# Design review: a minibinder for a bacterial DUF427 domain-containing protein

Target, a DUF427 domain-containing protein: MLNFPQFSSKPQPIPPQPGQESVWDYPRPAIWQPTDQLIQVICNGVTLAETHQGKRVLETSHPPTYYIPPEDVQPEYLEATAHQTRCEWKGRCRYFNVTVGDRSLPQVAWQYIDPTPPFADLLNHFAFYAGPMDACYVGGERVTPQDGQFYGGWITASVVGPFKGGPGTMGW

Starting binder: ERYYIFLIAKDGKVHIVDEDMVISAETATPEDVEGMKDQAQKLKDEYPEEGEFHVMTEDEARKAAQ

Predicted structure:
């Protein structure tokens, strides 16, 4: 690990109550786990995705990112872009625009197209930024998007921070 | 050796932006590096007051911190 001066000290984690989890207890590098909670993504009055077969990726300082099987996403609303990224831990993903009626949202979803072996079960799954959507839900709870526009975590009452994403948090 | 996105903060300190956003310098293709640079540009666009965001290797970042 590089020995750099820290941007800041680790923030004071919020102690979780029963039924909550602290994002500061999540591992680094990330892991995934299945969830059977109902996941829904709504844009311009349309349900883009709906599943009980989701997976969530857990990473220190981030609220969970929810991944939806491709068979539970409405493909007519998504169009792949040329943008791709590769991460040593999770693999290669590509980014999608979402268009629903007159609403056009550039690069608001991504899909792992070549995941690494530990993340093989995420193959072809989609994840969505919640902020640009009308709403995203986990188990009927409307999520709060992770701060900023760069990270795609979904905040529910079941997780506590502080969360990376706002100004001054880039080193978390 | 690995590529990360580093933040060179306005006070001159250097930070890894995301330890999980990383590619091996030994296996990275030019396209992999360009994808990471695009992500760094998104960060620069969103957080212009934080400092400079650069895709660098660990060794390059140490030199920048001197």
């Amino acid at each position: 690990m590089l020995n750099f001066p820290q941007f800041s000290s680790k923030p004071q984690p919020i102690p979780p109550q029963p039924g909550q989890e602290s994002v500061w207890d999540y591992p680094r590098p990330a892991i995934w786990q299945p969830t059977d909670q109902l996941i829904q993504v709504i844009c311009n009055g349309v349900t883009l995705a709906e599943t009980h077969q989701g997976k969530r990726v857990l990473e220190t300082s981030h609220p969970p990112t929810y991944y939806i099987p491709p068979e539970d996403v409405q493909p007519e609303y998504l169009e792949a872009t040329a943008h791709q990224t590769r991460c040593e831990w999770k693999g290669r993903c590509r980014y999608f625009n979402v268009t629903v009626g007159d609403r056009s949202l550039p690069q608001v979803a991504w899909q792992y197209i070549d995941p690494t072996p530990p993340f093989a079960d995420l193959l072809n799954h989609f994840a969505f930024y919640a902020g640009p959507m009308d709403a995203c839900y986990v188990g009927g709870e409307r999520v709060t998007p992770q701060d900023g526009q760069f990270y795609g975590g979904w905040i529910t009452a079941s997780v506590v921070g502080p969360f990376k994403g706002g100004p001054g948090t880039m080193g978390w | 050796e690995r590529y990360y996105i580093f933040l060179i903060a306005k006070d001159g300190k250097v930070h890894i932006v995301d330890e999980d956003m990383v590619i091996s310098a030994e296996t990275a293709t030019p396209e992999d590096v360009e994808g990471m640079k695009d992500q760094a540009q998104k960060l620069k666009d969103e957080y212009p007051e934080e400092g400079e965001f650069h895709v660098m290797t660990e060794d390059e970042a140490r030199k920048a911190a001197q």

All structures and binding outcomes here were predicted by a computer model, not measured.

## 1. M21I + D38E

In the starting template, loop residue M21 rested on target F150, and D38, in the first helix, on target H83. The mutant was a better predicted binder and became the template. I21 kept the F150 contact, while E38 added a hydrogen bond to H83. Glutamate's longer reach may have helped, though neither substitution was tested alone here.

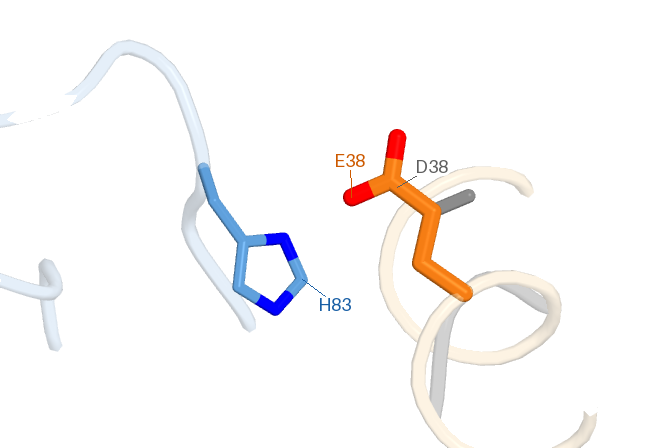
D38E beside target H83, with the old side chain gray, the new one orange and target residues blue. Throughout, dashed lines are the polar contacts of just the one model drawn; only those that persist from model to model count as bonds in the text.

## 2. S24D + Q39R

Loop residue S24 made a backbone hydrogen bond to target E88, and helical Q39 lay against target T85 and F150. Computed binding went down sharply. D24 lost that bond, and although R39 added contact with target H83, binder K42 lost its bond to target Q107. An acid near E88 or a crowded arginine could have been responsible.

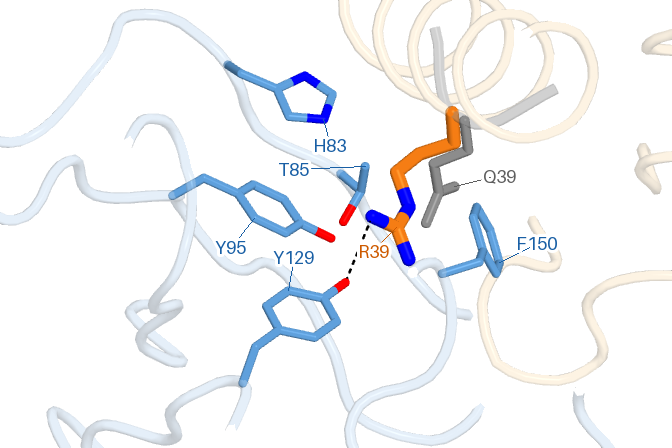
Q39R among target H83, T85, Y95, Y129 and F150.

## 3. L7Y + Q39M

L7, on the first strand, touched target M170, while Q39 met target T85 and F150. The pair was computed to be unfavorable. Both new side chains kept the same partners, and binder D18 no longer packed against target Y151. These small changes did not clearly explain the decline.

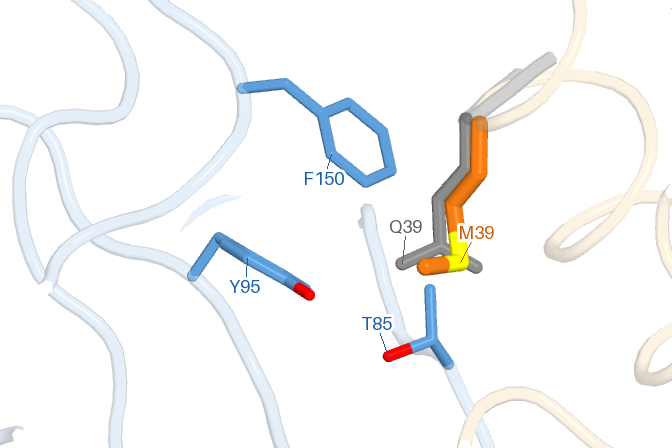
Q39M with target T85, Y95 and F150.

## 4. R2I + E50P

In the binder's loops, R2 leaned on target W89, and E50 touched target P167 and hydrogen-bonded to the backbone of target G168. By the model, this mutant was far less likely to bind. It could not be placed reliably, leaving its contacts unknown. Removing two charges or constraining a loop with proline may have been the cause.

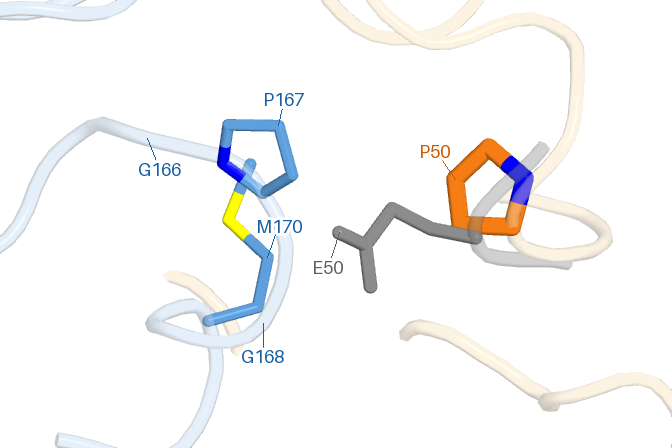
E50P with target G166, P167, G168 and M170.

## 5. V17P + E46A

Loop residue V17 touched target M170 and made a backbone hydrogen bond to target K164. E46, in the first helix, bonded to the backbone of target Q149 and F150. Computed binding went up, and both substitutions entered the template. The P17 backbone bonded to target Y151 as well as K164, and binder H15 gained contact with target M170 and G171. A46 only grazed the target. Proline may have stiffened the loop usefully, or the glutamate's bonds may not have repaid the cost of shedding water.

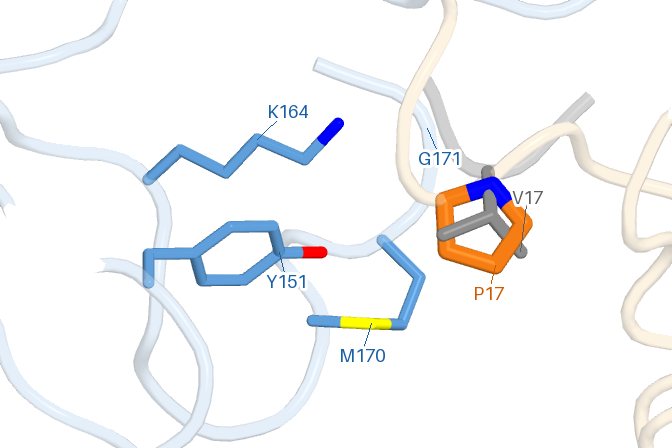
V17P near target Y151, K164, M170 and G171.

## 6. I16M + K42R

Loop residue I16 brushed target K164 and M170, while helical K42 bonded to target Q107 and lay on target F150. The mutant was inferior by the score. M16 lightly touched target L2, R42 moved its bond to target Y129, and binder H15, P17 and D18 each lost an interaction. Disturbance of that stretch was a plausible cause.

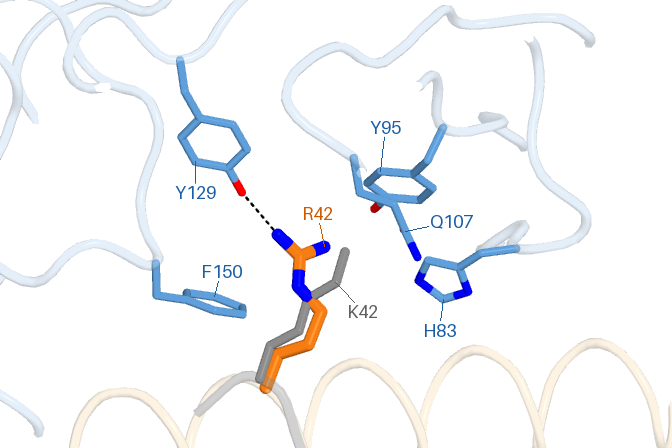
K42R among target H83, Y95, Q107, Y129 and F150.

## 7. E19F + D20W

Loop residue E19 made a backbone hydrogen bond to target W89. Its neighbor D20 formed a salt bridge with target K90 but sat near the acidic target E59. The result was a poorer predicted binder. F19 met target R28, and W20 lay against target A30, E59 and C87, hydrogen-bonding to E59. The aromatic contacts apparently did not make up for the lost polar ones.

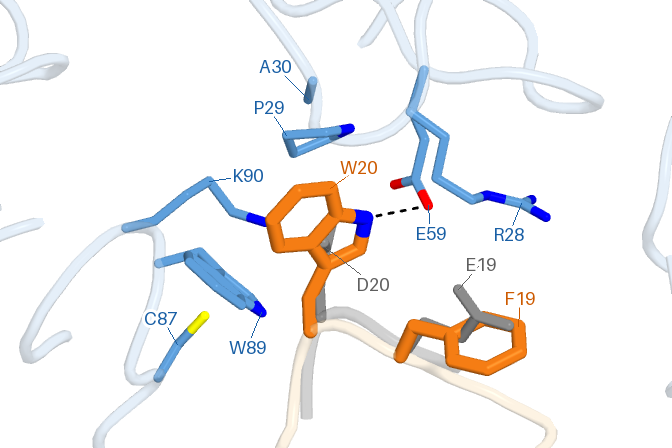
E19F + D20W with target R28, A30, E59, C87, W89 and K90.

## 8. I21M

Binder I21, which rested on target F150, reverted to its original methionine. This mutant was superior by the score and became the template. M21 now touched target T85, while binder D18 took up contact with F150. A flexible, unbranched chain probably suited this loop better. That pointed to D38E as the useful part of mutant 1, although the background had since changed.

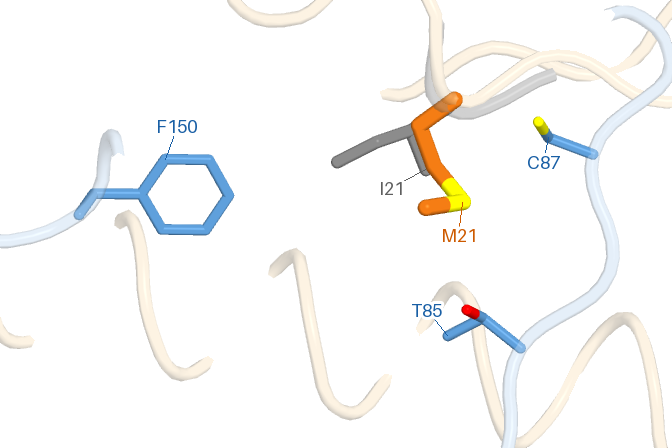
I21M beside target T85, C87 and F150.

## 9. G35S + A46E

In the first helix, G35 skimmed target H83, Q84 and T85, and A46 skimmed target G148 and F150. Computed binding fell. S35 hydrogen-bonded to the Q84 backbone and E46 regained its bonds to the backbone of target Q149 and F150, but binder E38 lost its bond to target Q107 and binder Y47 left G148. The new bonds may have come at their neighbors' expense.

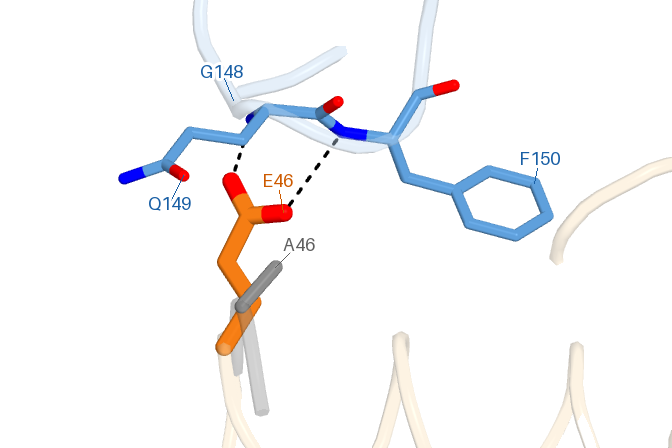
A46E with target G148, Q149 and F150.

## 10. P17V + D20M

The P17 backbone bonded to target Y151 and K164, and D20 paired with target K90. Predicted binding was about unchanged, so the template stayed. V17 exchanged the Y151 bond for one to target G171, and M20 traded the salt bridge for packing against target P29, A30, E59 and W89. The substitutions may have offset each other, or both mattered little.

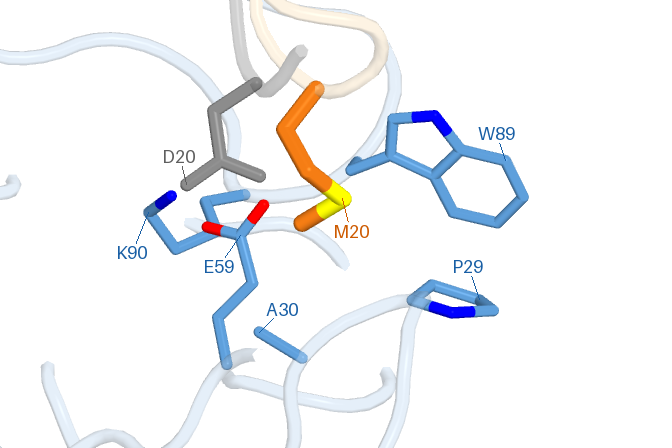
D20M among target P29, A30, E59, W89 and K90.

## 11. Y4F + L7F

On the first strand, Y4 contacted target L2 and L7 contacted target M170. The model rated the mutant less likely to bind. Binder F7 kept M170, but binder F4 had no consistent partner, and binder F6 and I16 also came off L2. A looser hold on the target's N-terminus was a possible reason.

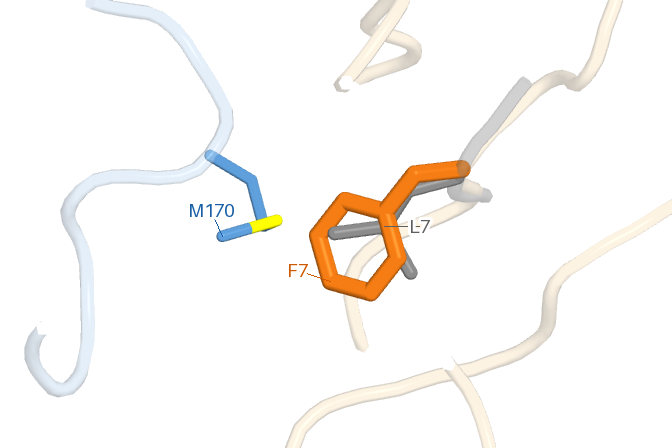
L7F beside target M170.

## 12. P17D + D32F

P17 made backbone bonds to target Y151 and K164, while D32, in the first helix, formed salt bridges with target R86 and R92. The substitutions were computed to be strongly unfavorable, and no dependable complex emerged. Removing the acid from two arginines was a likely cost, though a new charge at position 17 could have contributed.

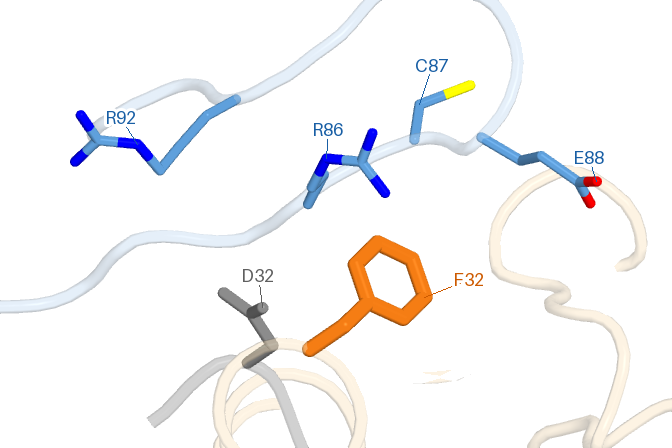
D32F with target R86, C87, E88 and R92.

## 13. F6P

F6, on the first strand, nestled against target L2 and F4. This single substitution gave a much poorer predicted binder. P6 held no lasting contact with the target, and binder V22 came away from target W89. Proline removed the aromatic surface and, lacking a backbone NH, probably disrupted the strand too.

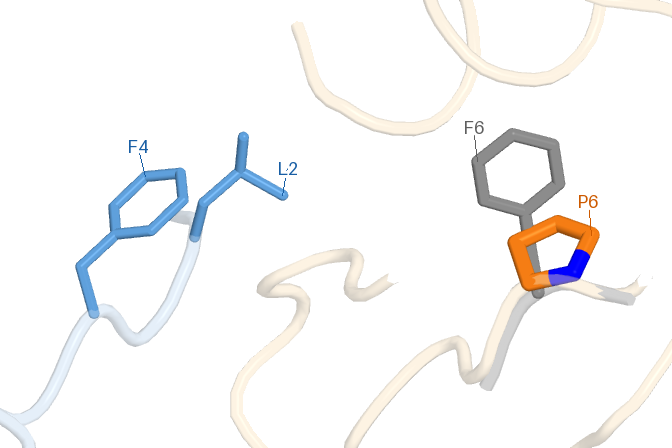
F6P beside target L2 and F4.

## 14. A46E + E50M

A46 grazed target G148 and F150, while E50 bonded to the backbone of target G168 and touched target M170. The mutant was far inferior by the score. E46 bonded to the backbone of target Q149, F150 and G166. M50 met target F7 and M170 without the G168 bond, and binder L7 and H15 lost M170. Either loss could have outweighed the added bonds.

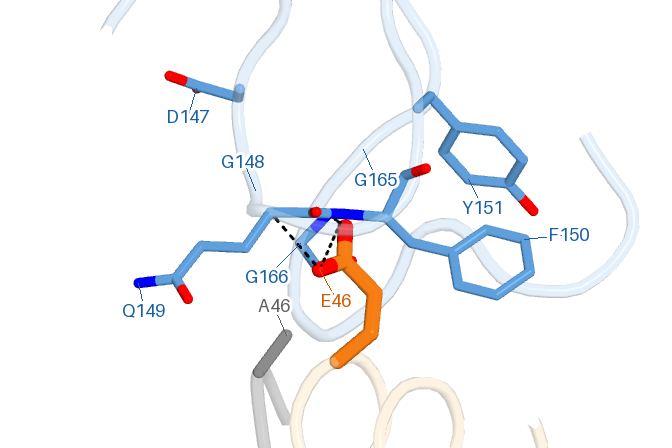
A46E near target G148, Q149, F150, Y151, G165 and G166.

## 15. E38I + K42R

E38 hydrogen-bonded to target H83 and Q107, and K42 also bonded to Q107. Computed binding held roughly level, and the template was kept. I38 still packed against H83, while R42 bonded to target Y129 and stayed on target F150. The original bonds thus seemed replaceable, which cast some suspicion on I16M in mutant 6.

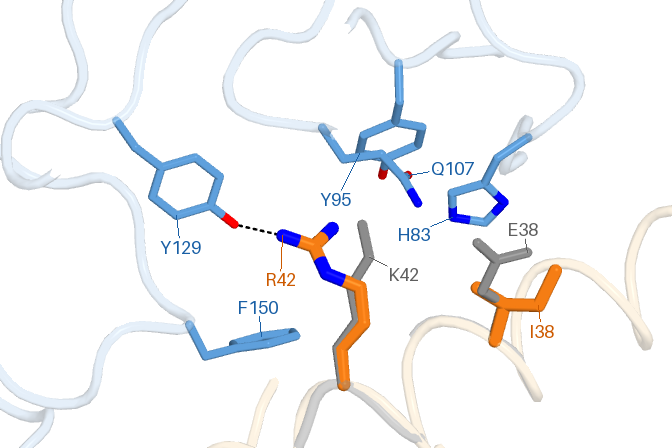
E38I + K42R among target H83, Y95, Q107, Y129 and F150.

## 16. G35L

Helical G35 made only glancing contact with target H83, Q84 and T85. With leucine there, the design was much less likely to bind, by the model. L35 pressed on Q84 and binder K42 gained a bond to H83, but binder E38 lost its bond to target Q107, as in mutant 9. A side chain here probably hindered the helix's close approach to the target strand.

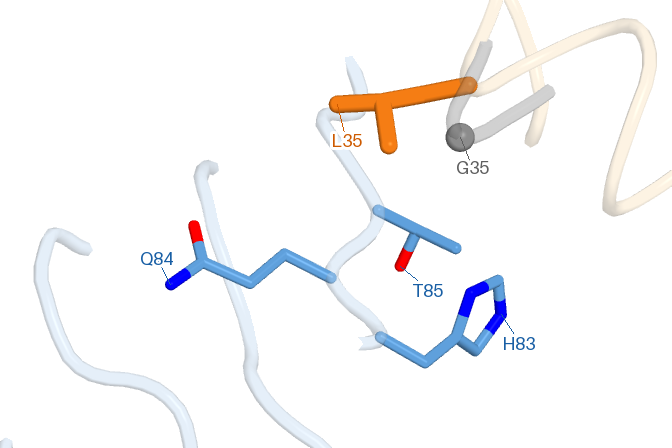
G35L beside target H83, Q84 and T85.

## What the predictions favor

The best design was mutant 8, which carried V17P + D38E + E46A relative to the start and was a far better predicted binder.

Its sequence: ERYYIFLIAKDGKVHIPDEDMVISAETATPEDVEGMKEQAQKLKDAYPEEGEFHVMTEDEARKAAQ

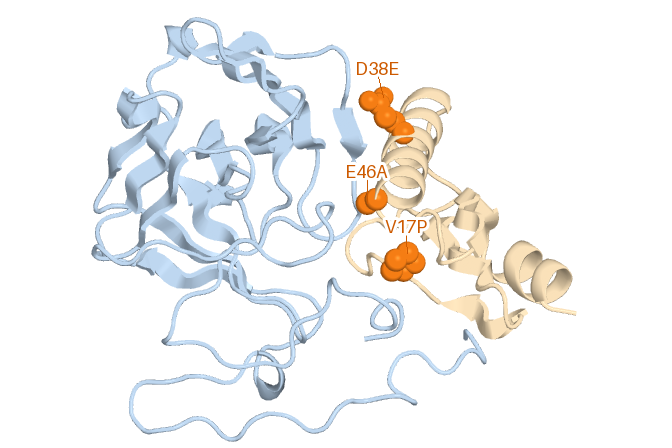
The final complex, with the target pale blue, the binder pale orange and side chains that differ from the start as orange spheres.

The predictions favor an aromatic residue at binder position 6 against target L2 and F4, methionine over isoleucine at 21, and glycine at 35 opposite target Q84. Single substitutions supported each of these choices.

Paired substitutions, which give less certain evidence, favor an acid at binder position 32 for target R86 and R92, glutamine at 39 against target H83 and T85, and alanine at 46. Around target M170, they favor binder L7 and E50, with P17 bonding to target Y151 and K164. Binder V22 and Y47 also carried the modelled interface, through packing and bonds to the target backbone, but were never varied. Binder positions 17, 20, 38 and 42 tolerated some change in particular pairs.

The predictions argue against proline at binder position 6 and bulk at 35 and, more tentatively, against aromatics at 7, 19 and 20 or glutamate at 46. They favor preserving the close fit of helix and loop, since added contacts often came with lower computed binding when neighboring ones were lost.